Client: Which surface of the target does this nanobody cover? The target is a quercetin dioxygenase-like cupin family protein from Dermacoccaceae.

Target sequence: MKTVRLDDVYPDERERAGESKVGRSALTLKGGGGQTLGQVLLTMNAGSQLADHNNPGEATLLVLSGEVTLGWADGSARLKAGEYTVIPQTKHRLDAHADSVVLLSVARTG

Starting nanobody: DVQLQASGGGSVQAGGSLRLSCVASQNLDNFKTMGWYRQVPGSQRERVALIVRGFPMYAGSVEGRFTISRDNAKNSIYLQMNNLKPEDSAVYYCRARRNGSYWGQGTQVTVSS

Consultant: It covers the target's N-terminal residues, a helix bearing the acidic D8, D12, E13 and E15, and a strand carrying L27 and L29. Numbering runs sequentially along each chain, without an antibody scheme. All structures and binding outcomes here are computed, not measured.

Client: Each round mutates the template, meaning the best design so far. Quick sanity check on P56H+R97N: gain, loss, or wash?

Consultant: A predicted loss. In the template, P56 in CDR2 grazes the target's K2, while R97 in CDR3 lies against P11 and forms a salt bridge with E15. Asparagine gives up that charge and histidine removes proline's backbone constraint. Either could matter, but the variant cannot be placed reliably.

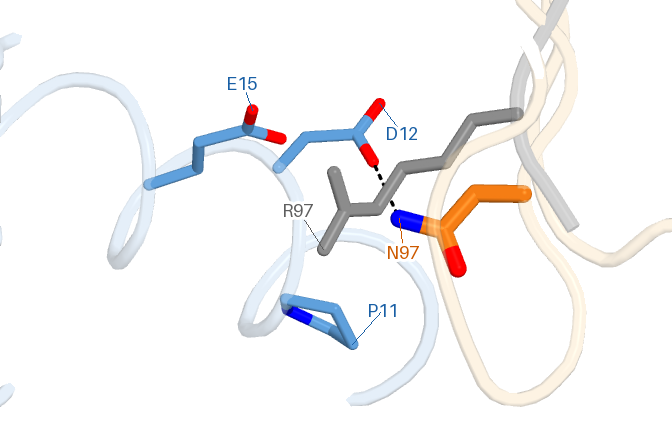
R97N beside target P11, D12 and E15, with the old side chain in gray, the new in orange and target residues in blue. Each close-up shows one of several predicted models, with close polar atoms joined by dashes; a bond that most other predictions lack is treated as absent in the text.

Client: Rank M57S against the template: which binds more strongly?

Consultant: The template is predicted to be far stronger. M57 in CDR2 rests on the target's L27. The variant's binding position is uncertain, but a short, polar serine probably cannot cover that leucine as methionine does.

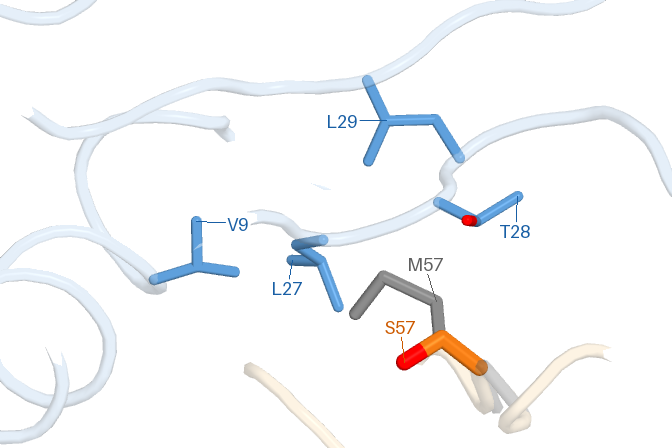
M57S laid onto the earlier design's pose, near target V9, L27, T28 and L29.

Client: Can P56M+R97K be regarded as beneficial?

Consultant: No, it is predicted to be detrimental. Lysine keeps the positive charge facing the target's E15, while methionine replaces the rigid proline near K2. No dependable pose emerges, and the two effects cannot be separated.

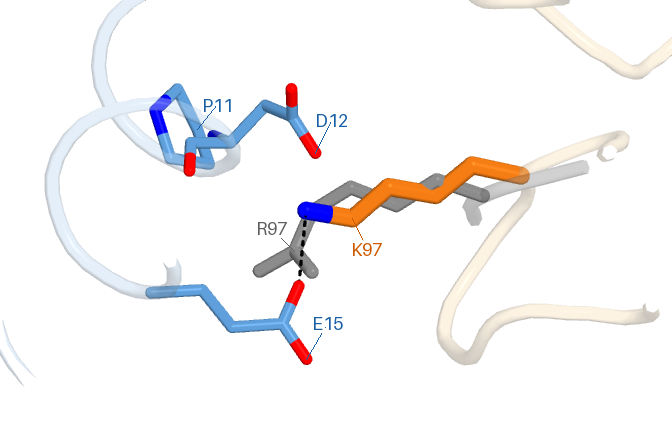
R97K with target P11, D12 and E15.

Client: Is F55Y+R95N a gain, a loss or a wash?

Consultant: A computed loss. F55 in CDR2 lies across the target's K2, T3 and V4, and R95 in CDR3 pairs with D12 and E15. Tyrosine keeps the ring, but asparagine has neither arginine's reach nor its charge. That may be the cost, though the pose is unresolved and both residues change together.

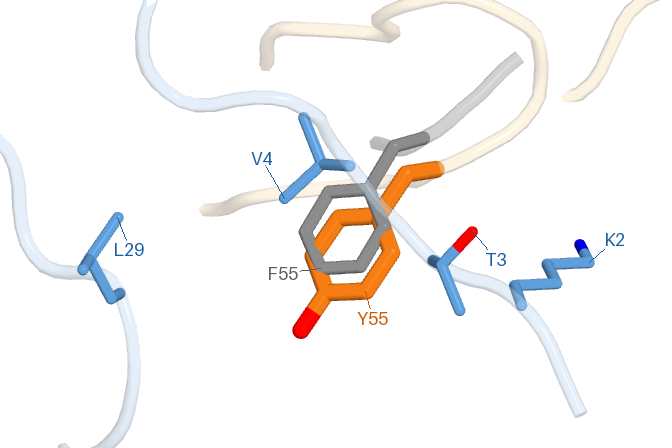
F55Y with target K2, T3, V4 and L29.

Client: How does R53H+F55S rank against the template?

Consultant: The template is expected to bind much more strongly. R53 in CDR2 makes a salt bridge with the target's D8, which a mostly neutral histidine is unlikely to keep. Serine also strips away the ring covering K2 to V4. The variant has no trustworthy placement, and either loss could be responsible.

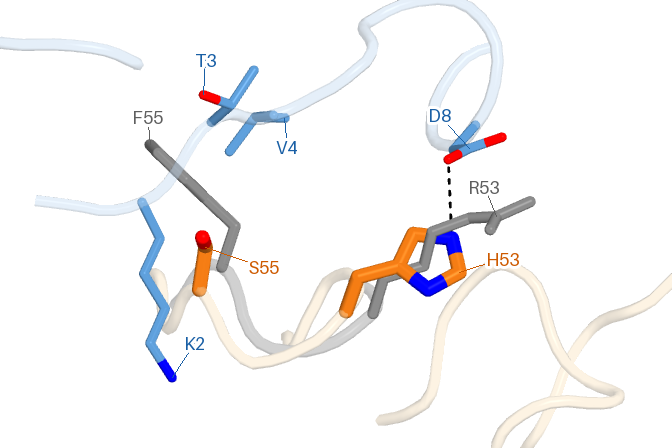
R53H+F55S with target K2, T3, V4 and D8.

Client: Does T33S+R97K help the nanobody engage the target?

Consultant: Yes, it is predicted to help, and it becomes the template. In CDR1, T33 simply leans on the target's D12, whereas S33 hydrogen bonds to it. K97 stays against P11 but loses the salt bridge with E15, and the binder's L50 gains contact with D12. Dropping threonine's methyl may let the hydroxyl approach better, though neither mutation is tested alone. R97K evidently can be accommodated, which casts suspicion on P56M in the earlier pair.

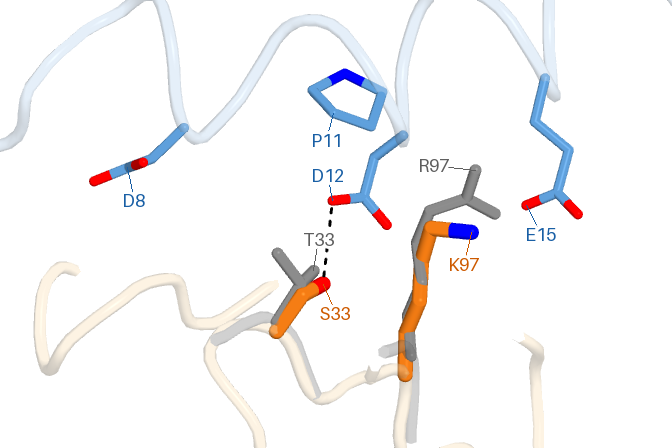
T33S+R97K with target D8, P11, D12 and E15.

Client: Quick check on L50W: gain, loss, or wash?

Consultant: A large predicted loss. L50, at the start of CDR2, sits against the target's D12 and L27. Tryptophan is probably too bulky for that space, although the variant yields no clear pose to confirm a clash.

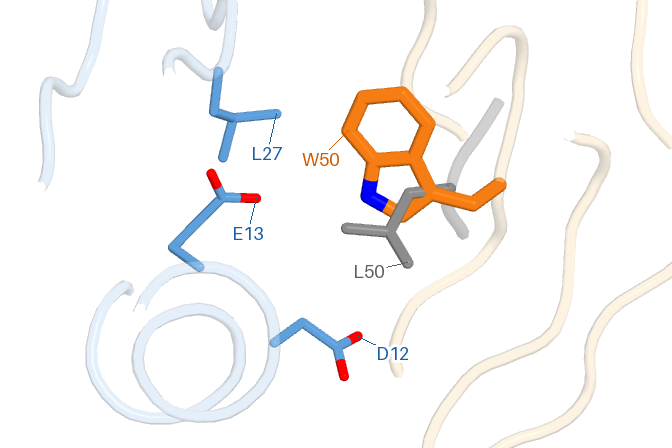
L50W with target D12, E13 and L27.

Client: Which binds more strongly, V52A+G54Q or the template?

Consultant: The variant appears stronger in the predictions, so both CDR2 mutations carry forward. V52 sits against the target's V4, D8 and V9, while A52 only brushes T3, V4 and V9. Q54, like the glycine, just skims K2. The new contacts arise elsewhere: the binder's K32 settles against D8, L50 against V9 and R53 against R5. A smaller residue at 52 may let the loop reseat, but the credit belongs to the pair.

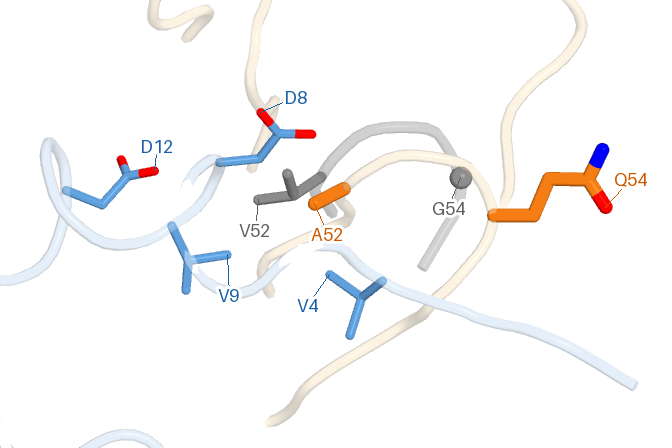
V52A+G54Q with target V4, D8, V9 and D12.

Client: Can R53K+S101G be considered beneficial?

Consultant: No, the prediction is that it harms binding. In this template, R53 hydrogen bonds to the target's T3 and lies along R5, and S101 in CDR3 hydrogen bonds to E15. K53 makes only glancing contact with T3, R5 and D8, and G101 has no lasting contact. The target's D12 trades the binder's S33 and L50 for Y37 and R47, and K32 meets P11. Those additions apparently fail to repay the losses.

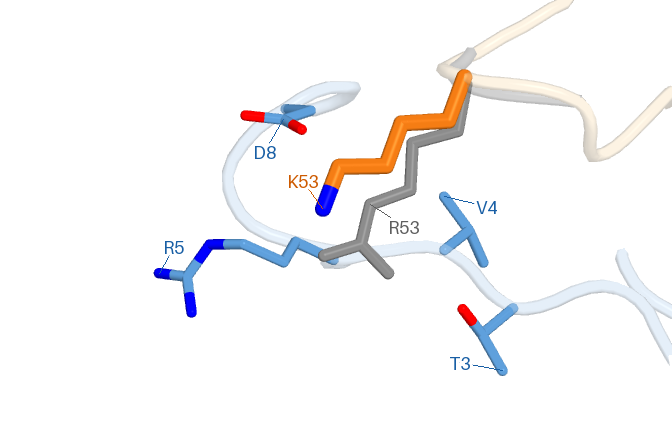
R53K with target T3, V4, R5 and D8.

Client: And R53K alone: gain, loss, or wash?

Consultant: A large computed loss, with no reliable pose. Lysine keeps the charge, so arginine's broad, hydrogen-bonding guanidinium group is probably what matters beside the target's T3 and R5. The contacts do not explain why the drop is milder with S101G included.

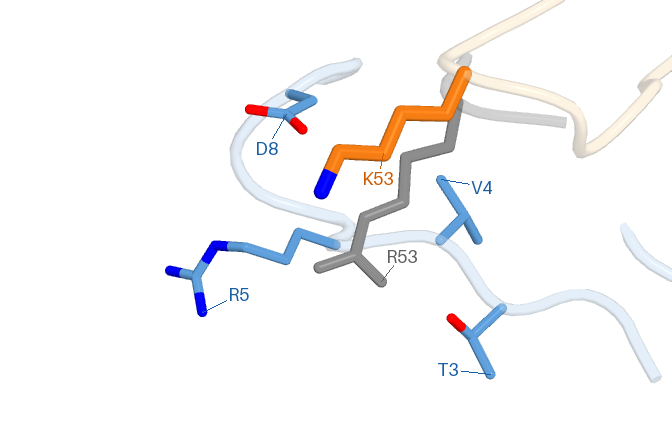
R53K on its own, with target T3, V4, R5 and D8.

Client: Rank M57V against the template.

Consultant: The template is far stronger, by prediction. V57 still touches the target's L27, but the binder's L50 loses its hold on V9, D12 and L27. Taken with the serine result, this suggests that hydrophobicity is not enough, and that methionine's length and flexibility help seat the neighboring residues.

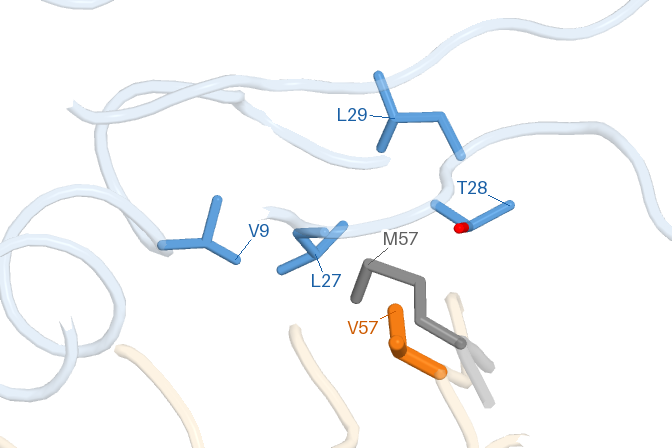
M57V with target V9, L27, T28 and L29.

Client: Is R95W good for engagement of the target?

Consultant: No, it is predicted to be highly detrimental. R95's salt bridges with the target's D12 and E15 give way to a tryptophan merely resting on D12, and the binder's L50 loses contact with that aspartate. A large, uncharged ring seems ill suited to this acidic patch.

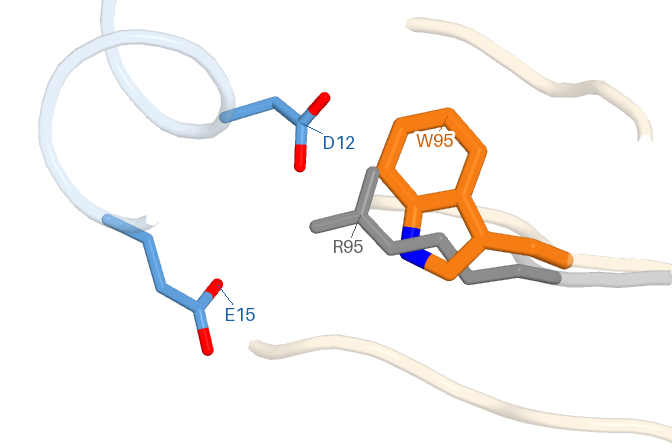
R95W with target D12 and E15.

Client: F55L+Y58N: gain, loss, or wash?

Consultant: A large modelled loss. L55 keeps the target's K2 and V4 but loses T3. Y58 in CDR2 just brushes T28, and N58 makes no steady contact. The binder's S101 also loses its hydrogen bond to E15. Leucine may cover the N-terminal stretch less well than a flat ring, though Y58N could contribute too.

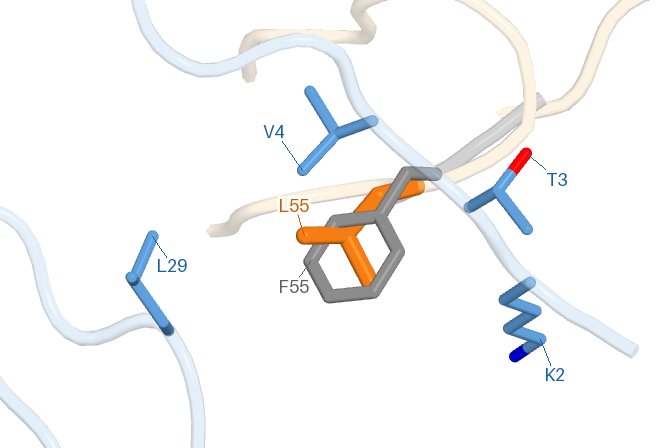
F55L with target K2, T3, V4 and L29.

Client: How does F55Y+R95H compare with the template?

Consultant: Their predicted binding looks about equivalent, so the template stays. Y55 retains the target's K2, T3 and V4, reaches L29 and hydrogen bonds to its backbone. H95 gives up the salt bridges and hardly reaches D12. That aspartate loses the binder's S33 and L50 but gains a hydrogen bond from Y37 and a salt bridge from R47, while K32 meets P11. Gains may be offsetting losses, so R95 appears replaceable in this setting.

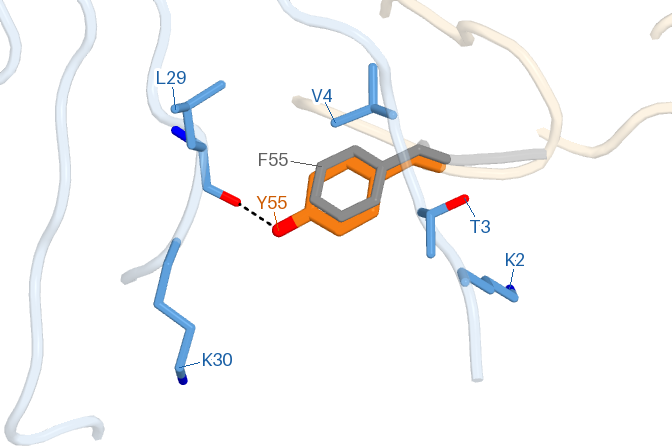
F55Y with target K2, T3, V4, L29 and K30.

Client: Can S33A+F55I be regarded as beneficial?

Consultant: No, it is expected to weaken binding greatly. Alanine lacks the hydroxyl that bonds to the target's D12, and isoleucine puts a branched chain where the ring covers K2 to V4. The pose is too uncertain to show which matters more.

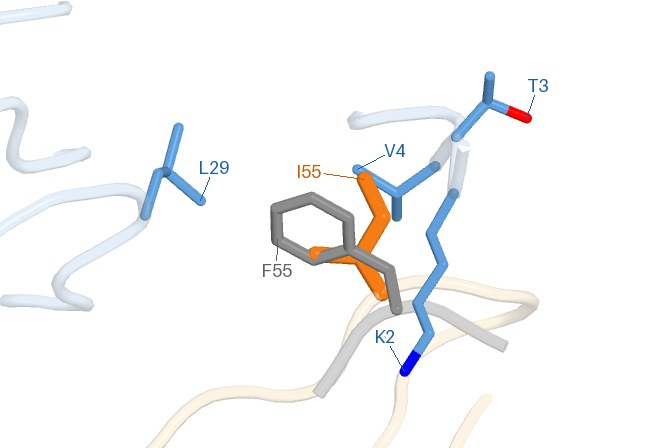
F55I laid onto the earlier design's pose, near target K2, T3, V4 and L29.

Client: Quick sanity check on Q54N: gain, loss, or wash?

Consultant: A predicted gain, and it is kept. Q54 only skims the target's K2, whereas N54 lies against it and hydrogen bonds to the backbone of M1 and T3. Being one carbon shorter seems to put the amide in register with that backbone. The binder's R53 shifts from R5 onto T3, F55 reaches L29, and P56 closes on K2.

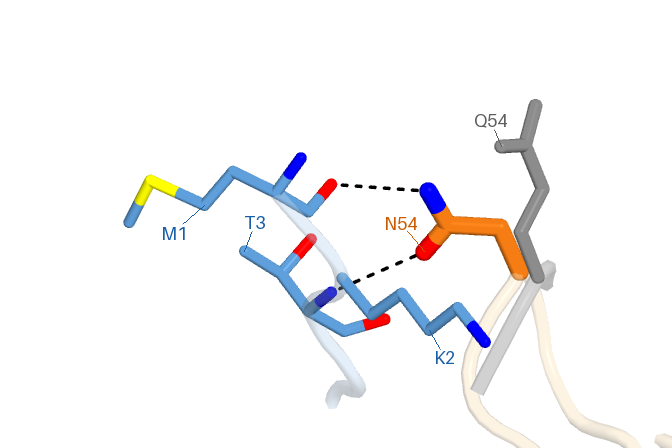
Q54N with target M1, K2 and T3.

Client: Which design comes out best overall?

Consultant: That one, which carries T33S+V52A+G54N+R97K relative to the start. It is predicted to bind far better than the starting nanobody, with moderate confidence in the modelled interface.

Final nanobody: DVQLQASGGGSVQAGGSLRLSCVASQNLDNFKSMGWYRQVPGSQRERVALIARNFPMYAGSVEGRFTISRDNAKNSIYLQMNNLKPEDSAVYYCRAKRNGSYWGQGTQVTVSS

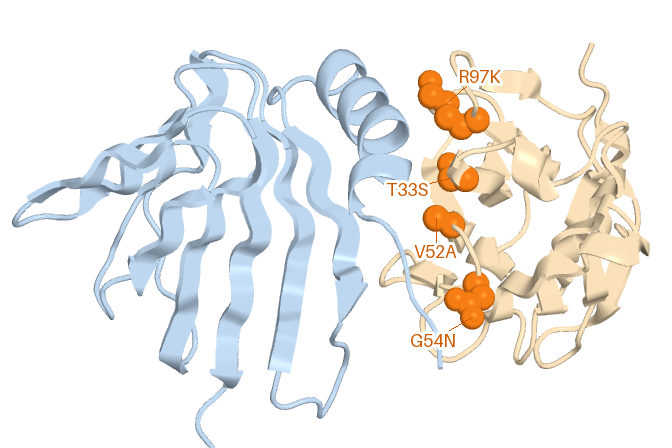
The whole final complex, with the target in pale blue, the binder in pale orange and side chains that differ from the start as orange spheres.

Client: So what does this target want from a binder?

Consultant: At the target's N-terminus, the predictions favor a closely fitted CDR2: arginine at 53 bonding to T3, asparagine at 54 reading the backbone, and an aromatic ring at 55 over K2 to V4 and L29. Proline at 56 and a small residue at 52 accompany these, though their evidence comes from paired mutations. Over the target's L27, they favor leucine at 50 and a long, flexible methionine at 57.

Along the acidic helix, they favor hydroxyls and positive charges. The binder's S33 bonds to D12, S101 to E15, and R95 pairs with D12 and E15. In the final model, K97 rests on P11 and also pairs with E15, K32 lies against D8, and framework R47 bridges to E13 despite sitting near the like-charged R16.

The clearest things to avoid are tryptophan at 50 or 95, short side chains at 57, and lysine at 53. Every pair that removes the ring at 55 also fares much worse in the predictions. Keeping a residue's charge or hydrophobicity is no guarantee here, because length and shape appear to matter as well.